# Reading an antibody interface with PyrR

The starting design is an antibody Fv modelled against the bifunctional protein PyrR from Nitrosococcus oceani. Its heavy chain (HC) sits over a target helix and neighbouring loops, with its light chain (LC) alongside.

Target sequence: MNIPQPVSLNIDALFRNLATGLNQRMAEQERNKPAMIGIHTGGVWVAERLLNQLDNLVSDPLGVLNIAYYRDDFTRIGMHPQVQPSQLPFSVADRHIILVDDVLYTGRTVRAALNEIFDYGRPASVTLAALVERAGRELPIQADVVGHHLDLAPNEQVKLTGPDPLQFSIQYIDPTE

Starting design: VH: QVQLQESGPGLVKPSETLSLTCTVSGFKVSYYNQHWVRQAPGKGLEWLGVINGSRSTHYNTPFTSRLTISVDTSKNQFSLKLSSVTAADTAVYYCARQGLFAFAHWGQGTLVTVSS VL: EIVLTQSPDFQSVTPKEKVTITCRASQSVTLWLHWYQQKPDQSPKLLIKHVNELESGIPSRFSGSGSGTDFTLTINSLEAEDAATYYCQQSVQSPYTFGQGTKLEIK

The two are predicted to dock like this:
Amino acid sequence: MNIPQPVSLNIDALFRNLATGLNQRMAEQERNKPAMIGIHTGGVWVAERLLNQLDNLVSDPLGVLNIAYYRDDFTRIGMHPQVQPSQLPFSVADRHIILVDDVLYTGRTVRAALNEIFDYGRPASVTLAALVERAGRELPIQADVVGHHLDLAPNEQVKLTGPDPLQFSIQYIDPTE
Amino acid sequence: QVQLQESGPGLVKPSETLSLTCTVSGFKVSYYNQHWVRQAPGKGLEWLGVINGSRSTHYNTPFTSRLTISVDTSKNQFSLKLSSVTAADTAVYYCARQGLFAFAHWGQGTLVTVSS
Amino acid sequence: EIVLTQSPDFQSVTPKEKVTITCRASQSVTLWLHWYQQKPDQSPKLLIKHVNELESGIPSRFSGSGSGTDFTLTINSLEAEDAATYYCQQSVQSPYTFGQGTKLEIK
């Protein structure tokens, strides 16, 4: 039986790392007036907290992508019964996009998110921010800014719960699935 | 428990400055966008402005010259100052916390009357 | 500025009947349209966020629908405690705006 256990992470420090890194990278690369997109669900929670921490970097409301089929947590058929539509309150064309996820694992969720972004239009750039990353990358995808590298065993998955409070927990993979 | 509570004088003289404080508990004021909304007696809701954790603010257009929203992270509070008030500023003033761009948490509201 | 126009302004309603309140936006608000209930001498209470997402603790008789500029709040079997004023609100762009309100009273 898989019982989620809290992970000892200083969430506040992770958000400071993300906000500082994003501010610096956007300024160094002269990516003015970027728009932010969160990957539903945990990435949306992370993105809203980031918008709160950023100094007028992002003026548009948060965009939301719903990637039901390409989640990095061990998704089973039927584990996502509540699918929300993707909504972008801005034009993607020629915009600098900050794409936000909670956990970067295999890269499959991010790849699906990139595909959907490009269906809306051709952005000028996409900067990937992840609150945590873990080993197990299956694609040539890396975050531009990371809050923390979380060292997990192969049979462990991490999940962000929230939005209030935000907390990570570890879930063990059930061998029967 | 997320809680917000407005405090301040209930009576303000015309031409003076209305000053209110919202004390929050159950979360750190710097982690969420904090809003002020008001409601004149018998009228609808009017958004006044917002402050974020980096102290950036946006104000509703009629208030840009008179409104100041500020935050005190050490006291877990944020504040509203509205200068040069008139009777038209008589209202119930609410503080509210943003979550996913909706207002799920509101203070109880405080009536401020502007009267000579 | 995005203007939200609700209809009707006022409605006297019979318990157990279906009630529909509309909100029309002057331009698209995408998913950033929310509904609040306000009872006399109380703070507004979030009912529905993001067009159709029911807030935790809100009875399932409340639902939201719509897209773009036209939105609807539905109460599928009115109860006496639902007598209140209802507001739609957009958060797609500053300044955030509310509809003028719809007051429901029990007959």

Numbering is sequential along each chain, with no antibody scheme. The first two HC binding loops, CDR-H1 and CDR-H2, form hydrogen bonds around target N52, near the helix's end. CDR-H3 rests against target W45, P61 and L62, and its backbone bonds to target E48. HC K28 and R97 form salt bridges with target D12 and D164, respectively. The LC covers a largely nonpolar patch including target P61, L62, V64 and P89.

None of these binders has been made or tested, so all structures and binding effects are predictions. Each candidate is compared with the parent, the best design so far.

## HC S54->A

Problem: What follows from removing this CDR-H2 hydroxyl?

Solution: The candidate ranks worse. The serine only grazes target N52 through D55, and the alanine variant cannot be placed reliably, so the contacts leave the result unexplained.

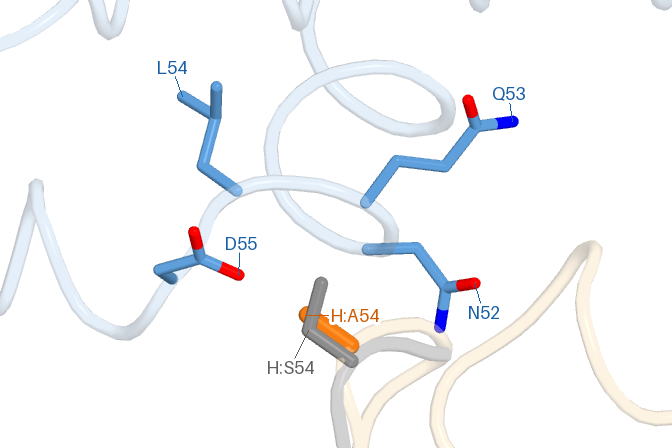
HC S54->A near target N52, Q53, L54 and D55, with the old side chain gray, the new one orange and target residues blue. The close-ups each come from a single predicted structure, whose polar contacts are dashed; the discussion ignores those that don't recur across predictions.

## HC S30->N

Problem: How does a longer polar side chain fare here in CDR-H1?

Solution: Predicted affinity decreases. HC S30 makes a backbone hydrogen bond with target Q53. The candidate's placement is uncertain, but the larger amide may disturb that close approach.

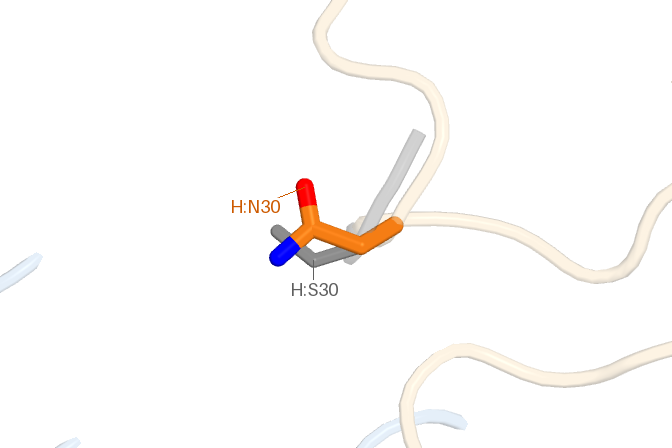
HC S30->N, with no target residue near enough to draw.

## HC Y31->F + HC G53->E

Problem: What happens when CDR-H1 loses a hydroxyl and CDR-H2 gains a charge?

Solution: The pair is expected to give a weaker binder. In the parent, HC Y31 hydrogen-bonds to target D12 and lies against target R49, while HC G53 pairs backbones with target N52. No dependable pose emerges. A lost bond or crowding by glutamate could be responsible, but their effects cannot be separated.

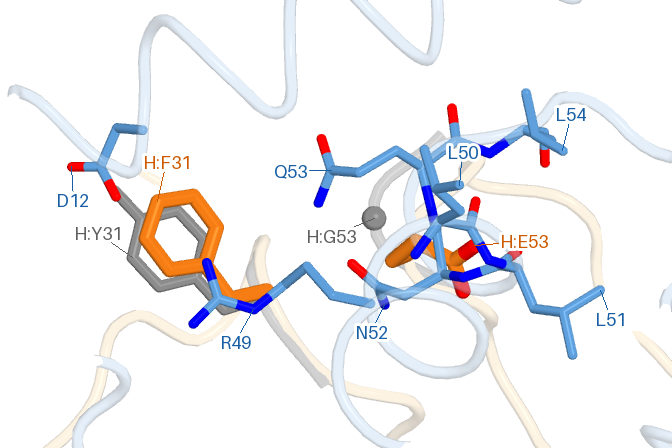
HC Y31->F + HC G53->E laid onto the parent's pose, near target D12 and R49 through L54.

## HC S56->N

Problem: Can an amide replace this CDR-H2 hydroxyl?

Solution: Asparagine ranks worse. The serine hydrogen-bonds to target D55. Asparagine can also donate such bonds, but its reach may be unsuitable, a tentative reading since the candidate lacks a reliable pose.

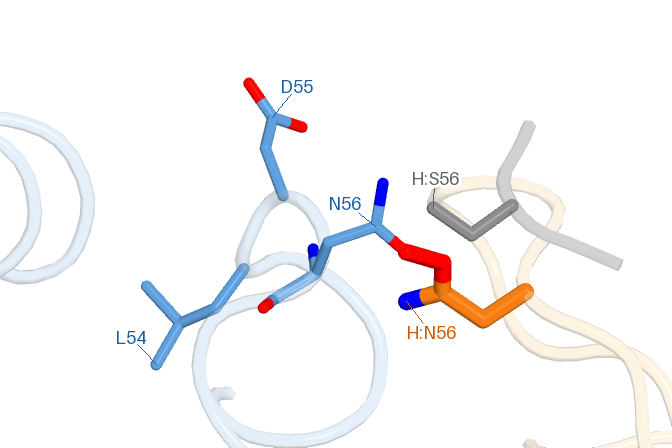
HC S56->N beside target L54, D55 and N56.

## HC G99->L

Problem: What does adding a branched, nonpolar side chain to CDR-H3 do?

Solution: Predicted affinity increases greatly. Glycine scarcely reaches target E48, whereas leucine settles against target P163 and D164. Covering the nonpolar proline ring probably outweighs the loss of a hydrogen bond from HC N52 to the backbone of target L54. This candidate becomes the parent.

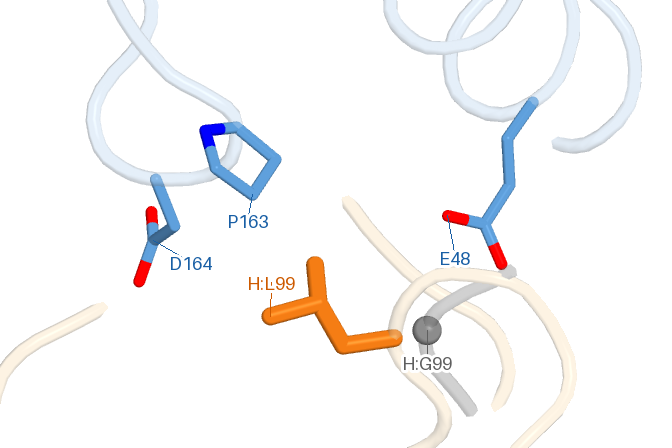
HC G99->L with target E48, P163 and D164.

## HC N33->F

Problem: How does trading a CDR-H1 amide for an aromatic ring affect the ranking?

Solution: The candidate ranks far better. Asparagine hydrogen-bonds to target N52; phenylalanine bonds to it through the backbone and packs against both it and target L51. The added nonpolar contact plausibly suits this helix face.

Nearby, HC S30 and Y31 gain backbone bonds to target N52. HC Y32 exchanges bonds with target N52 and P163 for one with target D164, and HC K28 loses its salt bridge. The new parent carries HC F33 and L99.

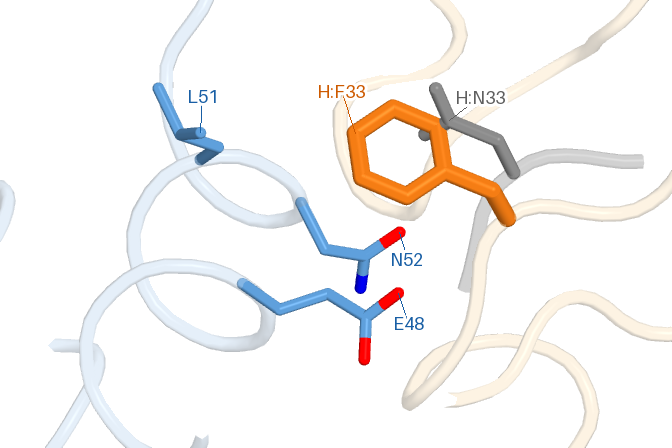
HC N33->F with target E48, L51 and N52.

## HC F33->H

Problem: Is a smaller, polar ring equivalent at the same position?

Solution: Histidine is expected to give a much weaker binder. It keeps the same partners, target L51 and N52. Elsewhere, the HC K28 salt bridge and a bond from HC Y32 to target P163 return, while HC S54 loses its bond to target Q53. These contacts hardly explain so large a drop. With asparagine also trailing phenylalanine, the site seems to prefer a nonpolar ring.

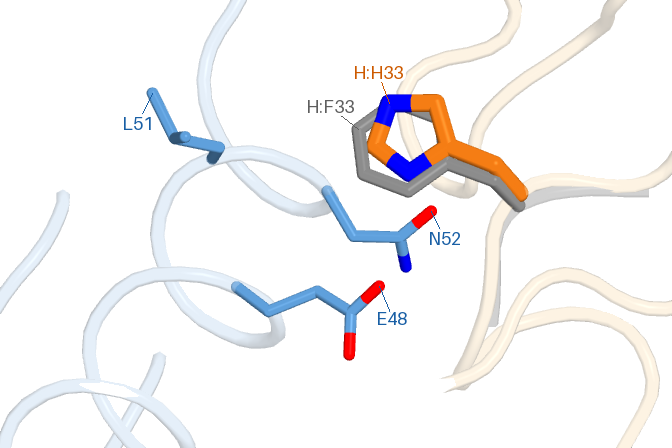
HC F33->H with target E48, L51 and N52.

## HC S56->P

Problem: What is the effect of making CDR-H2 more rigid with proline?

Solution: Predicted affinity decreases sharply. Proline removes the hydroxyl that bonds to target D55, and the candidate has no trustworthy pose. Taken with the asparagine result, this suggests that a short donor fits here; proline may also distort the loop.

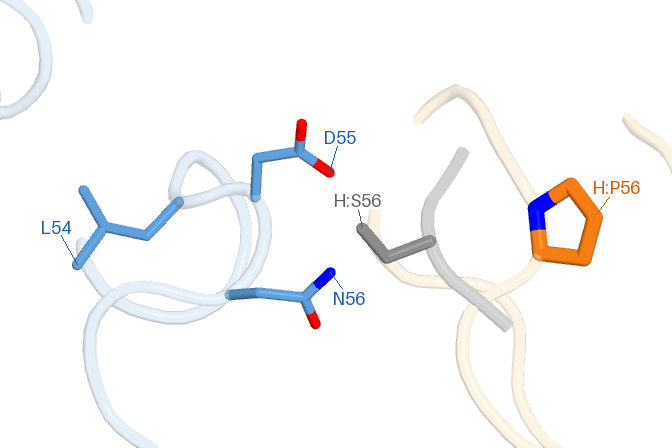
HC S56->P laid onto the parent's pose, beside target L54, D55 and N56.

## LC L31->S + LC W32->M

Problem: How do two smaller side chains fare in CDR-L1?

Solution: Together they rank worse. LC L31 rests on target V64, while serine merely brushes target Q87. LC W32 covers target L62 and V64 and bonds to the former's backbone; methionine instead meets target P61 and P89. The HC K28 salt bridge returns and LC E53 reaches target Q84, but LC V92 leaves target P61. Uncovering target V64 may matter, though neither substitution is isolated.

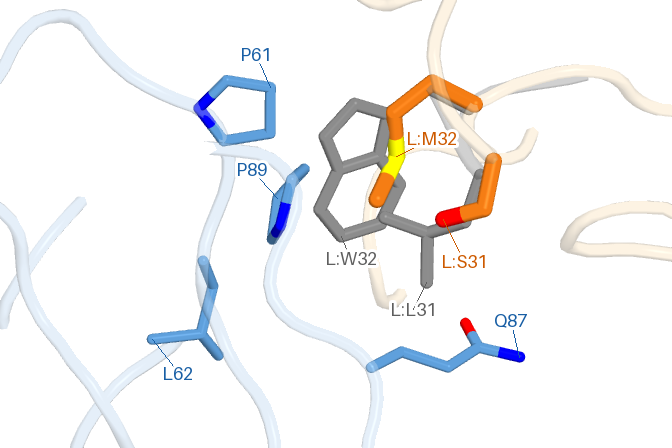
LC L31->S + LC W32->M near target P61, L62, Q87 and P89, with the parent laid onto the new pose.

## HC Q98->Y + LC T30->Y

Problem: What comes of placing tyrosines in both CDR-H3 and CDR-L1?

Solution: The result is expected to be a far weaker binder. HC Q98 hydrogen-bonds to target E48, and LC T30 fits against target S86, Q87 and P89. Either ring might be too bulky, but the candidate's placement is unresolved and neither can be singled out.

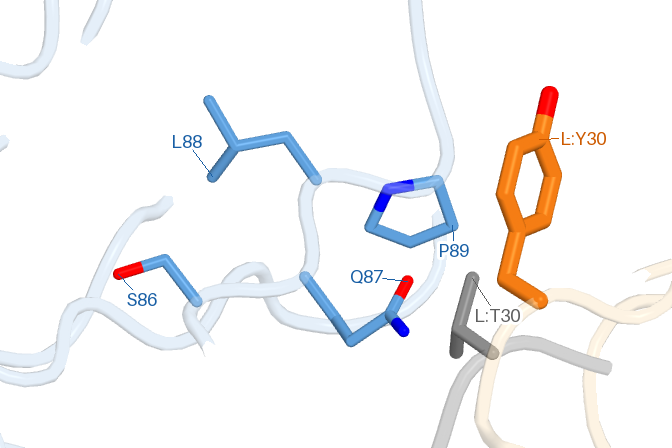
LC T30->Y beside target S86, Q87, L88 and P89.

## HC Y32->K

Problem: Does a flexible, positive side chain suit this CDR-H1 position?

Solution: Lysine ranks far worse. Tyrosine hydrogen-bonds to target D164, and although lysine could in principle pair with that acid, no convincing pose results. Losing the ring, or bringing positive charge near target R49, may be the cost.

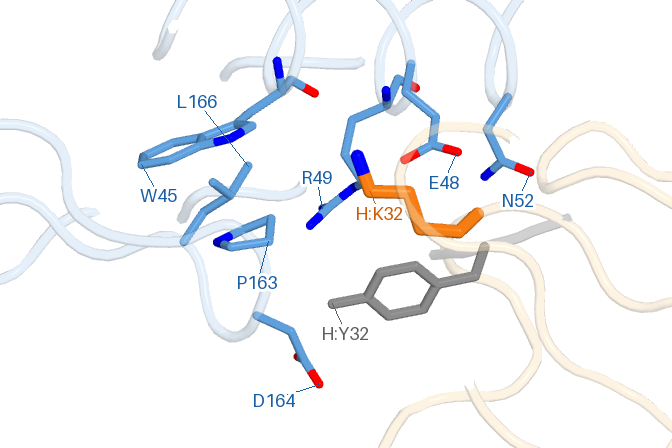
HC Y32->K laid onto the parent's pose, among target residues including E48, R49, N52 and D164.

## HC F101->Q

Problem: What happens when a CDR-H3 ring becomes a polar amide?

Solution: There is a large decrease in predicted affinity. HC F101 nestles against target E48, L51 and L62, with a backbone bond to the glutamate. Glutamine's contacts are uncertain, but it is probably a poor partner for the two leucines.

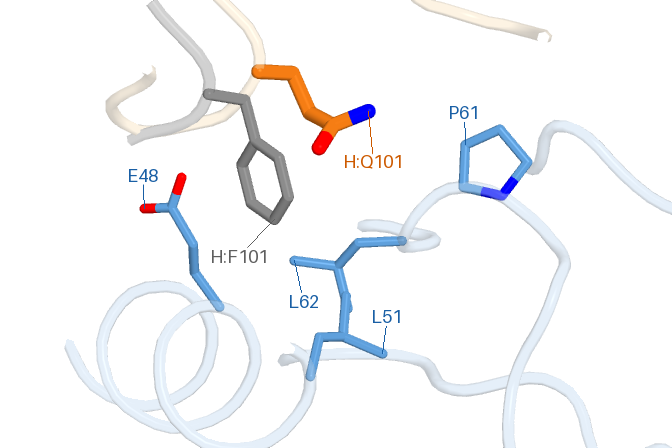
HC F101->Q with target E48, L51, P61 and L62.

## LC W32->L

Problem: Can a smaller hydrophobic residue stand in for the CDR-L1 tryptophan?

Solution: This candidate ranks much worse. Leucine only skims target L62, giving up tryptophan's hydrogen bond there and its contact with target V64. HC F33 and N52 also lose hydrogen bonds, despite fresh packing elsewhere on target V44 and L88. Tryptophan's breadth and ring NH, both missing from methionine too, appear to matter.

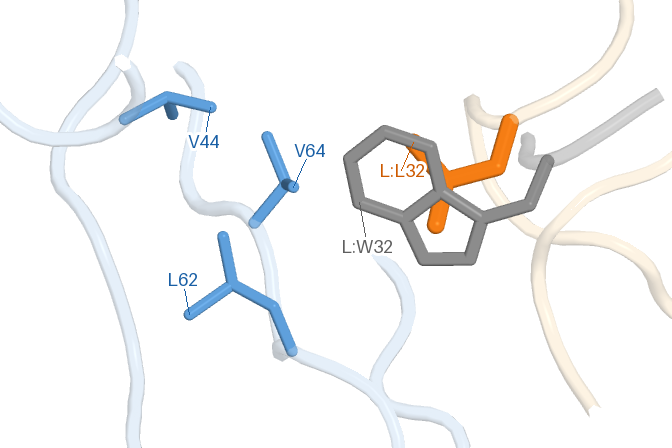
LC W32->L with target V44, L62 and V64.

## HC L99->Y

Problem: How does a larger, aromatic residue compare with this CDR-H3 leucine?

Solution: Predicted affinity decreases steeply. Tyrosine keeps contact with target P163 and hydrogen-bonds to target W45, but leaves target D164. Some contacts form elsewhere, yet HC L100 comes off target W45 and CDR-H2 loses bonds to the target backbone. Leucine seems to fill space that glycine leaves empty, without displacing neighbours as tyrosine may.

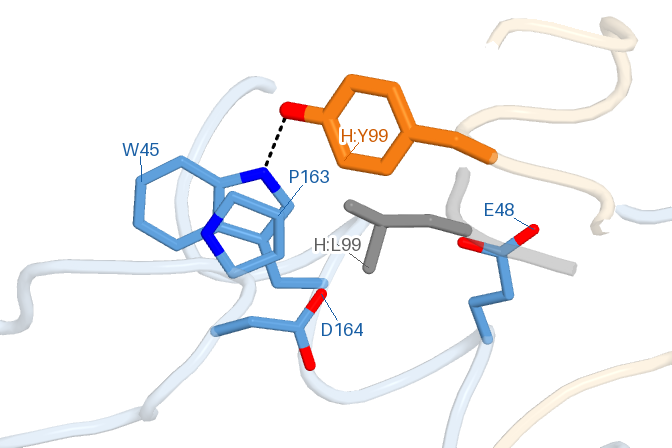
HC L99->Y with target W45, E48, P163 and D164.

## HC Y32->V

Problem: What does a short, branched side chain do in place of this CDR-H1 tyrosine?

Solution: Valine is expected to make a weaker binder. It has only a glancing contact with target N52 and cannot keep the bond to target D164. HC N52 and S54 also lose bonds to the target backbone. Alongside lysine, this suggests a preference for tyrosine's hydroxyl held out on a rigid ring.

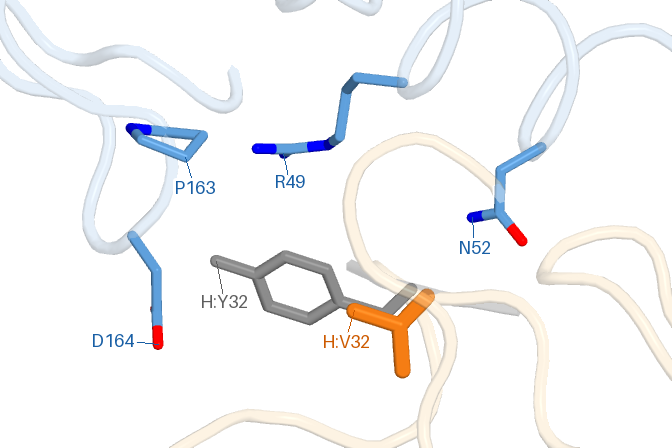
HC Y32->V with target R49, N52, P163 and D164.

## HC Y31->N + HC S54->A

Problem: How does a compact amide in CDR-H1 combine with alanine in CDR-H2?

Solution: Predicted affinity increases, and both substitutions are kept. In the parent, HC Y31 lies against target D12 and R49, with a backbone bond to target N52. Asparagine retains the latter two contacts, hydrogen-bonds to target D12 and adds a backbone bond to target R49. HC A54 keeps serine's backbone pairing with target N52 and trades its bond to target Q53 for packing along target Q53, L54 and D55. The HC K28 salt bridge returns, and HC S30 bonds to target Q53.

Alone, HC S54->A ranks worse, but on a different parent, so neither substitution can claim this gain.

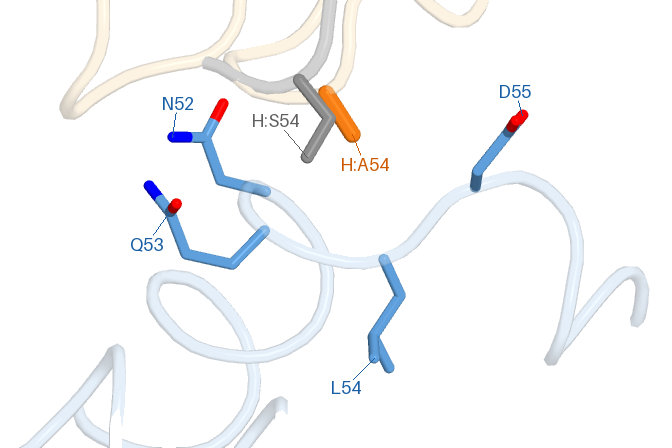
HC S54->A beside target N52, Q53, L54 and D55.

## HC Y31->N + HC N33->F + HC S54->A + HC G99->L

The best design overall carries these four substitutions. It ranks far better than the start, and its interface is predicted with confidence.

Final design: VH: QVQLQESGPGLVKPSETLSLTCTVSGFKVSNYFQHWVRQAPGKGLEWLGVINGARSTHYNTPFTSRLTISVDTSKNQFSLKLSSVTAADTAVYYCARQLLFAFAHWGQGTLVTVSS VL: EIVLTQSPDFQSVTPKEKVTITCRASQSVTLWLHWYQQKPDQSPKLLIKHVNELESGIPSRFSGSGSGTDFTLTINSLEAEDAATYYCQQSVQSPYTFGQGTKLEIK

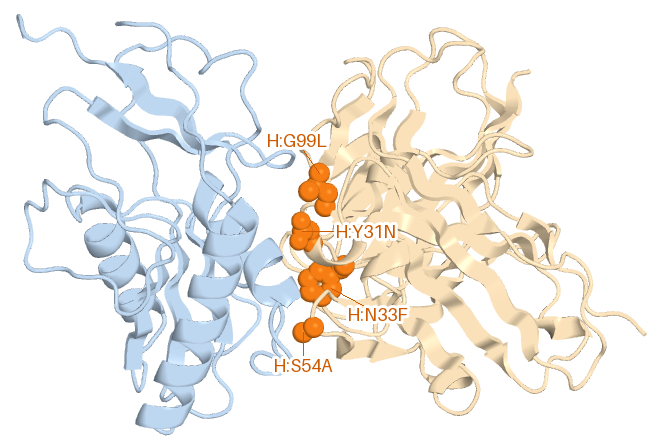
The whole final complex, with the target pale blue, the binder pale orange and side chains that differ from the start as orange spheres.

Against PyrR, the predictions favor well-fitted hydrophobic side chains: phenylalanine at HC 33 and 101 around target L51, leucine at HC 99 against target P163, and tryptophan at LC 32 across target L62 and V64. They also favor tyrosine at HC 32, reaching target D164, and compact CDR-H1 and CDR-H2 residues that preserve backbone bonding around target N52, with HC N31 and A54 supported only as a pair. Serine is preferred at HC 30 and 56, although the latter's bond to target D55 is absent from the final model.

The predictions disfavor polar replacements for the two phenylalanines, a smaller residue at LC 32, glycine or tyrosine at HC 99, lysine or valine at HC 32, and proline at HC 56. The HC K28 salt bridge appears in better and worse candidates alike, so it is a poor guide compared with snug packing and intact backbone hydrogen bonds.